# Editing a minibinder against tRNA-specific adenosine deaminase

The target is tRNA-specific adenosine deaminase from Pseudomonadota.

Target sequence: MSSFQFTKEDENFMRRAIELASYAEQEGEVPVGAILIQNKETIAEGWNCSIRNHDPTAHAEIETLRKAGRSLKNYRLPNATLYVTLEPCLMCTGAILHSRVKRVVYATSGLKFRPDGIVLSLFANNIHHLRVENGLLKDECQNQLQTFFKERRKKDKV

Starting binder: QPFDADKFVNKGKYMTDKDKENMRKKMIFYYKKFRKEGYSEKQIAAFFDQVMQLYNSVMEDIKNN

Backbone model:
């Protein structure tokens, strides 16, 4: 994969996604945040809330896509860009593909190799000319994840 | 190391020659990564088969809706 170039606008949206990830972290969730942009406007925002909502599907991407679908009254979200702090898992990849978003930008692949995380990249340019780009604010998002799991390991669990 | 990506890519519905070439290159890249991580040939084959099943399911939705 070649390196990607991002605009200042891309950076601003990803910084918002990082802020949303911090909301998840404050609630004890893995810090993942996502934002959906269409025509330079925020259509929906989301963060991990699987534990809080007792919902194994409540990942940042799923929450964001659900909100966008309700707002636009359409499960098809063409001409939209999804920014997400962490490479989508297989579940979220399926949802993203069915949503027909035009572009996905993710910051980091995480802290270790995740086999199911590569599926979105495998489909890039093959489905609806979907663009998949990565690396935007990668170090900041990786540090956020590292800090979260480091603090989790320090806590004594009964 | 000759990994035959076409064994999986040719299962794809509605793929142009460009689509196949793009997917082939990516599968070769990730095959090497999986091997480096210790996955067996059979594990990688099963994974790529599942990937192509997902691809086809999504393409059917897109074409029909």
């Amino acid at each position: 994969m070649s390196s990607f170039q991002f605009t200042k606008e891309d950076e601003n949206f990803m910084r918002r996604a990082i802020e949303l990830a911090s909301y998840a972290e404050q609630e004890g969730e893995v810090p993942v945040g996502a934002i959906l942009i269409q025509n330079k406007e925020t259509i929906a925002e989301g963060w991990n809330c699987s534990i809080r909502n007792h919902d194994p599907t409540a990942h940042a991407e799923i929450e964001t896509l659900r909100k966008a679908g309700r707002s636009l009254k359409n499960y098809r979200l063409p001409n939209a860009t999804l920014y997400v702090t962490l490479e989508p898992c297989l579940m979220c990849t399926g949802a993203i593909l069915h949503s027909r978003v035009k572009r996905v930008v993710y910051a980091t692949s995480g802290l270790k190799f995740r086999p199911d995380g590569i599926v979105l990249s495998l489909f890039a340019n093959n489905i609806h000319h979907l663009r998949v780009e990565n690396g935007l604010l990668k170090d900041e998002c990786q540090n956020q994840l590292q800090t979260f799991f480091k603090e989790r390991r320090k806590k004594d669990k009964v | 190391q000759p990994f035959d990506a076409d064994k999986f890519v040719n299962k794809g519905k509605y793929m142009t020659d460009k689509d196949k070439e793009n997917m082939r290159k990516k599968m070769i890249f990730y095959y090497k990564k999986f091997r480096k991580e210790g996955y067996s040939e059979k594990q990688i084959a099963a994974f790529f088969d599942q990937v192509m099943q997902l691809y086809n399911s999504v393409m059917e939705d897109i074409k029909n809706n």

All structures and shifts in binding described here come from computation, not experiment.

## The hydrophobic centre

What does Leu54Pro do in the binder's third helix, where leucine rests against the target's Phe123?

It is expected to reduce affinity greatly, and the starting design remains the running best. No reliable bound arrangement emerges. Proline lacks the backbone NH needed for helical hydrogen bonding, so it probably distorts this helix.

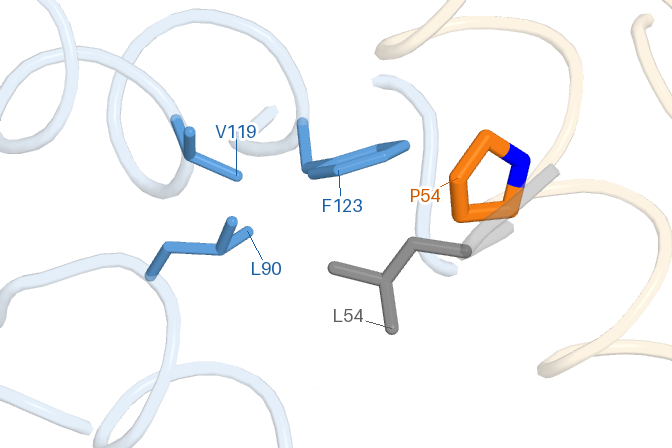
Leu54Pro, with the old side chain in gray, the new one in orange, and target Leu90, Val119 and Phe123 in blue. Throughout, dashed lines are the polar contacts of just the one model drawn; the description keeps to bonds found in a majority of the models.

How does Leu54Phe fare at that same contact with target Phe123?

Affinity is expected to stay about level, so Leu54 stays. The ring reaches target Leu90 and Val119 as well as Phe123, while other contacts come and go across the interface. These gains and losses may cancel.

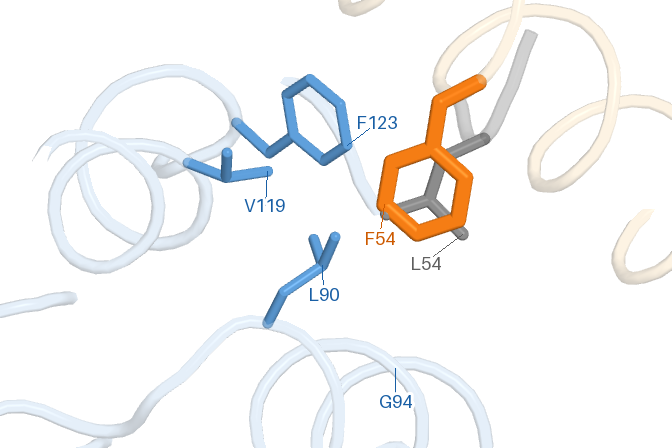
Leu54Phe beside target Leu90, Gly94, Val119 and Phe123.

Tyr30, in the binder's second helix, lies against target Ile118 and Leu122. What follows when Tyr30Phe removes its hydroxyl?

Little change in affinity is expected, and the edit is set aside. Phenylalanine keeps both contacts and adds target Ser121, suggesting that the ring does the work here and the hydroxyl is dispensable.

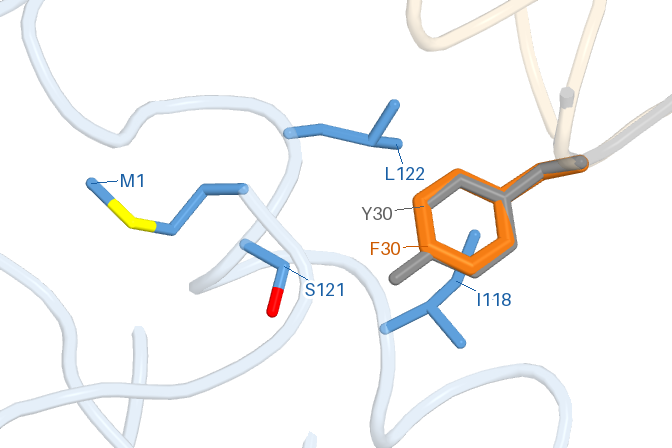
Tyr30Phe with target Met1, Ile118, Ser121 and Leu122.

## The His98 and His128 edge, and the second helix

Near the end of the binder's third helix, Ile62 touches target His128. Does shortening it with Ile62Val matter?

This round is expected to leave affinity much as it was, and isoleucine is retained. Valine still meets target His128, so the missing carbon apparently contributes little.

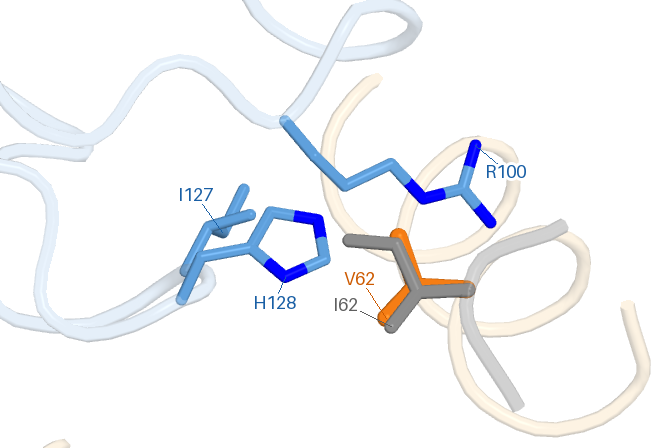
Ile62Val near target Arg100, Ile127 and His128.

Binder Asp61 forms a hydrogen bond with target His98 and a salt bridge with target Arg100, while binder Tyr30 covers target Ile118 and Leu122. What comes of Tyr30Met + Asp61Asn?

The pair is expected to reduce affinity and is dropped. The binder cannot be placed with confidence. Losing the flat ring or the negative charge could be responsible, but this round cannot separate the two.

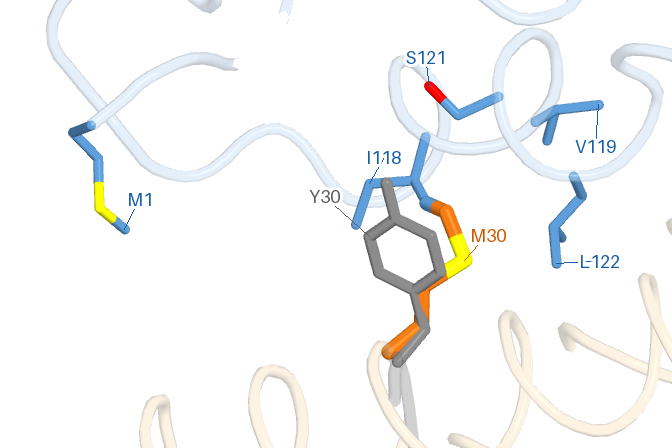
Tyr30Met among target Met1, Ile118, Val119, Ser121 and Leu122.

What about Glu37Ile + Asp61Lys, which changes that aspartate again, along with a second-helix glutamate that leans on target Phe113?

Reduced affinity is expected, so the running best stands. The bound geometry is again uncertain. Lysine might repel target Arg100, though the isoleucine may carry its own cost.

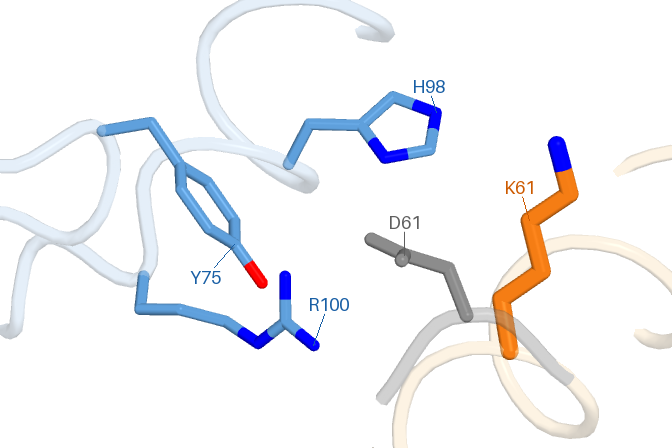
Asp61Lys with target Tyr75, His98 and Arg100.

## Along the third helix

Binder Phe48 makes no lasting contact with the target. What does adding a hydroxyl through Phe48Tyr do?

It is expected to enhance affinity, and Tyr48 enters the running best. Tyrosine has no steady target partner either, so the contacts do not explain the gain. An effect on the binder's own fold is possible.

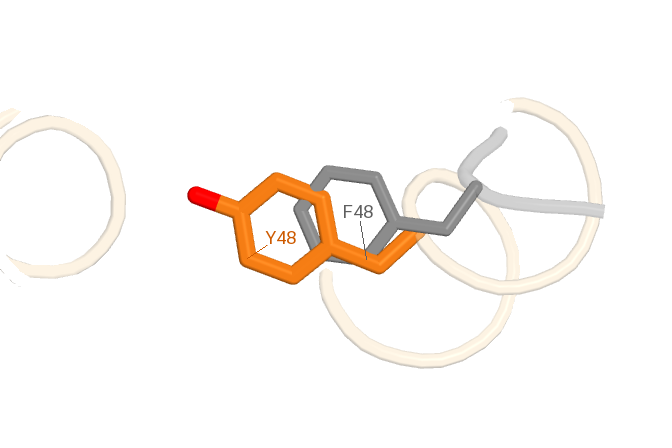
Phe48Tyr, with no target residue near enough to draw.

In the running best, binder Val58 only grazes target Ile127. How does the extra carbon of Val58Ile play out?

The edit is expected to enhance affinity and is carried forward with Tyr48. Isoleucine settles against target Leu97. Its longer nonpolar branch probably fills space that valine leaves open.

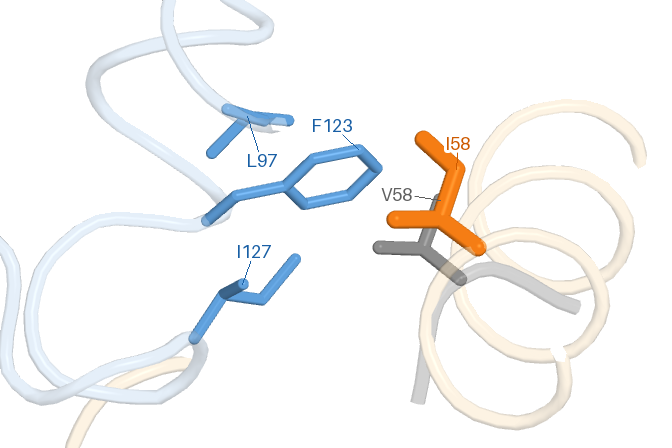
Val58Ile alongside target Leu97, Phe123 and Ile127.

## The Phe113 patch and sites on the third helix

In the binder's second helix, Lys33 touches target Phe113, and Phe34 spans target Phe113, Pro115 and Ile118. What results from Lys33Leu + Phe34Met?

Affinity is expected to hold roughly steady, and the pair is not adopted. Both new side chains meet target Phe113. Met34 keeps target Ile118 but loses Pro115, and binder Lys26 stops packing against target Ser121. Nonpolar chains seem to be adequate substitutes around the target's ring.

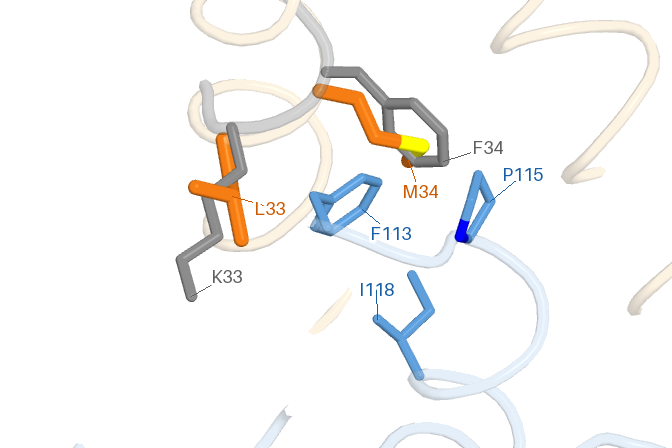
Lys33Leu + Phe34Met by target Phe113, Pro115 and Ile118.

Gln50, in the binder's third helix, has no persistent target partner. Does Gln50Lys make a difference?

It is expected to reduce affinity, so glutamine remains. Lysine makes no stable contact either, leaving the result unexplained, although the added positive charge might be unfavorable.

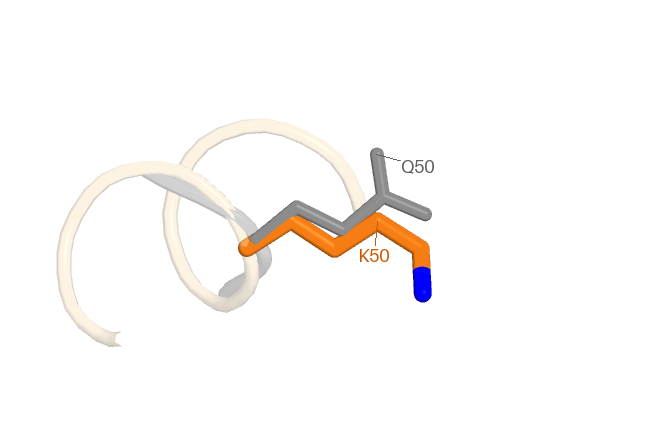
Gln50Lys, with no target residue within drawing range.

What does Phe34Met do alone, replacing the ring that meets target Phe113, Pro115 and Ile118?

No appreciable shift in affinity is expected, and the running best keeps Phe34. Methionine touches only target Phe113, which suggests that this position's other two contacts are not essential.

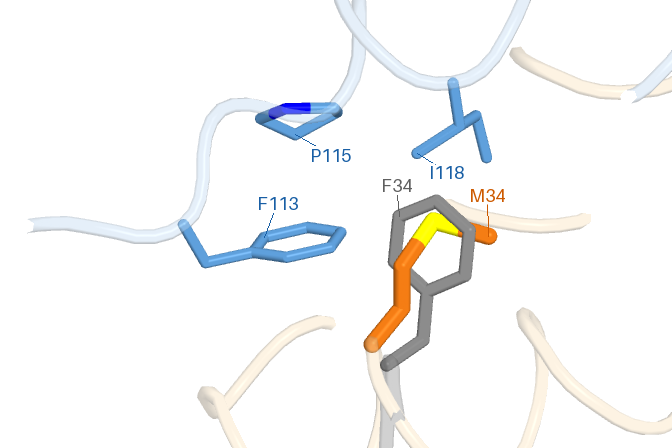
Phe34Met facing target Phe113, Pro115 and Ile118.

Binder Glu37 lies on target Phe113, and binder Asp61 now only brushes target His98. How does Glu37Ile + Asp61Ser turn out?

Together they are expected to reduce affinity sharply, and both are discarded. Ile37 still meets target Phe113, whereas Ser61 has no steady partner. Target Phe113 also loses binder Tyr39 and gains binder Tyr30. That rearrangement or the removal of two negative charges may matter, but neither edit can be singled out.

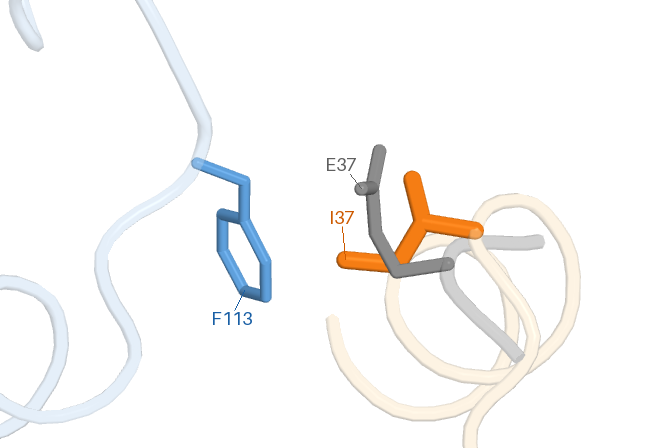
Glu37Ile next to target Phe113.

With binder Asp61 left in place, what does Glu37Leu do at the glutamate's contact with target Phe113?

Leucine is expected to reduce affinity, so Glu37 is kept. The contact with target Phe113 survives, implying that glutamate offers something beyond packing, perhaps its charge or its compatibility with water.

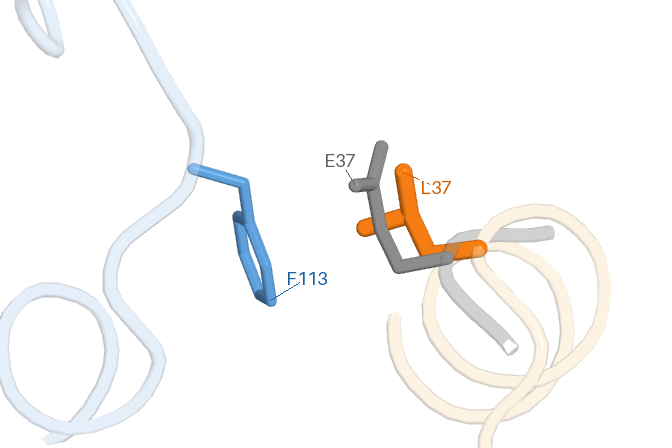
Glu37Leu next to target Phe113.

## Both ends of the interface

Binder Phe34 contacts target Phe113, Pro115 and Ile118, while binder Ile62 contacts target His128. What is the effect of Phe34Met + Ile62Leu?

The combination is expected to enhance affinity, and both edits join the running best. Met34 touches only target Phe113. Leu62 nestles against target His98, Arg100 and His128 and makes a backbone hydrogen bond to that arginine, while binder Ile58 gains target Phe123.

Because Phe34Met alone is neutral on the same background, Ile62Leu probably supplies the gain, though the two may cooperate. Leucine branches farther from the backbone than isoleucine or valine, which may fit this site better.

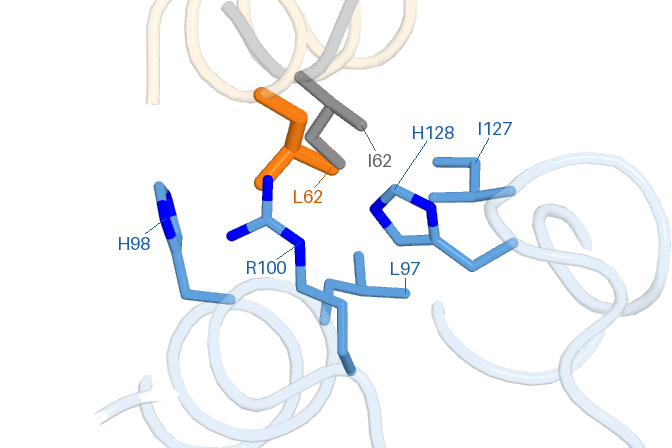
Ile62Leu amid target Leu97, His98, Arg100, Ile127 and His128.

## The second helix, between the Asn126 loop and Phe113

Binder Asn22 makes only glancing contact with target Asn125 and Asn126. What happens with Asn22Gly?

Removing the side chain is expected to reduce affinity, and the edit is rejected. Glycine has no consistent target contact, and its flexibility probably makes the helix less stable.

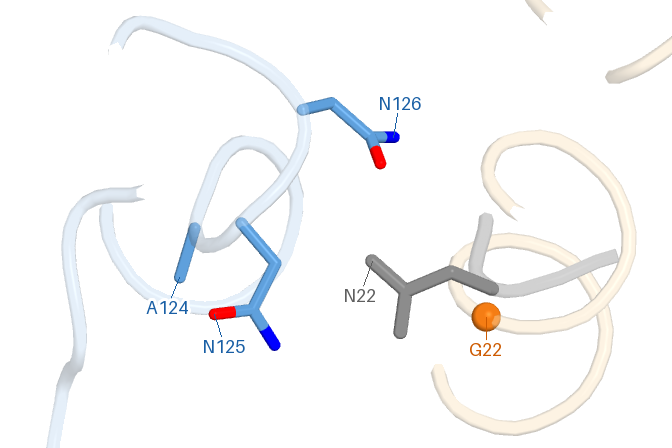
Asn22Gly near target Ala124, Asn125 and Asn126.

Binder Lys26 lies along target Met1, Ser121 and Leu122 and hydrogen-bonds to the backbone of target Ser121 and Ala124. How does Lys26Ala compare?

A reduction in affinity is expected, so lysine stays. Alanine retains only the contact with target Leu122. The likely cost is the loss of a long chain whose amino tip can reach backbone carbonyls.

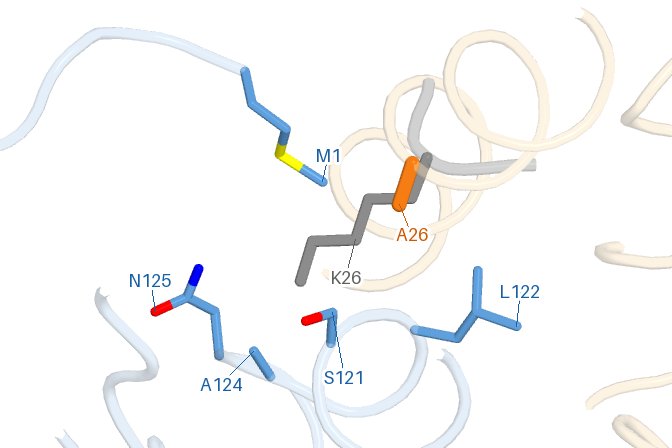
Lys26Ala with target Met1, Ser121, Leu122, Ala124 and Asn125.

Binder Met34 touches just Phe113 on the target. What does the larger side chain of Met34Trp bring?

It is expected to reduce affinity substantially, and Met34 remains. Tryptophan reaches target Phe113, Pro115 and Ile118, but binder Lys33 loses target Phe113 and binder Tyr39 loses target Pro115. Phenylalanine reaches the same three residues without that penalty, so tryptophan's bulk probably crowds its neighbours.

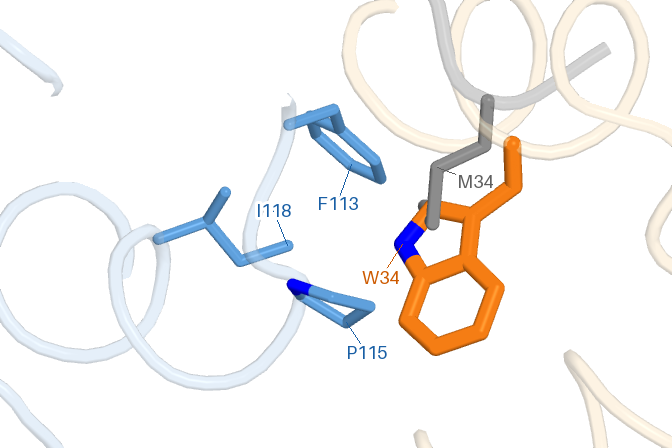
Met34Trp against target Phe113, Pro115 and Ile118.

Binder Asp19 rests against target Asn126 and hydrogen-bonds to it through its own backbone. Where does Asp19Leu lead?

The edit is expected to reduce affinity greatly and is not kept. Leucine preserves both contacts. Binder Tyr55 gains a hydrogen bond to the backbone of target Asn126, while binder Ile58 loses target Phe123. These shifts hardly explain so large a drop, but a nonpolar group may be a poor replacement for a carboxylate beside this polar loop.

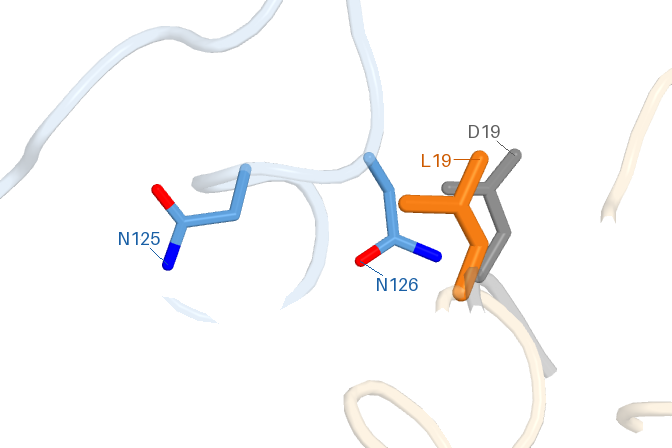
Asp19Leu beside target Asn125 and Asn126.

## The whole interface

The best design overall carries Phe34Met + Phe48Tyr + Val58Ile + Ile62Leu. Its interface is modelled with confidence, and the edits together are expected to enhance affinity greatly over the start.

Final binder: QPFDADKFVNKGKYMTDKDKENMRKKMIFYYKKMRKEGYSEKQIAAFYDQVMQLYNSIMEDLKNN

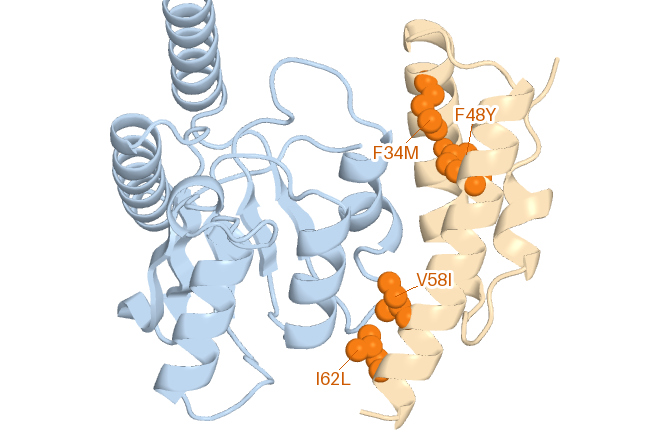
The final complex, with the target in pale blue, the binder in pale orange and the side chains that differ from the start as orange spheres.

The predictions favor a nonpolar centre, with binder Met23, Tyr30, Phe47, Val51, Leu54 and Tyr55 covering target Ile118, Leu122 and Phe123. Farther along, they favor isoleucine at 58 against target Leu97, and probably leucine at 62 among target His98, Arg100 and His128. Position 30 accepts tyrosine or phenylalanine, 34 phenylalanine or methionine, and 54 leucine or phenylalanine. Tyrosine is preferred at 48 despite having no steady target contact.

Around that centre, the predictions favor keeping the binder's polar residues: Asp19 and Asn22 by target Asn126, Lys26 for its hydrogen bonds to the target backbone, Glu37 by target Phe113, and Gln50. Asp61 also looks worth keeping, though the evidence comes only from paired edits. They disfavor proline at 54, glycine at 22, alanine at 26, tryptophan at 34, lysine at 50, and nonpolar replacements for the acids at 19 and 37.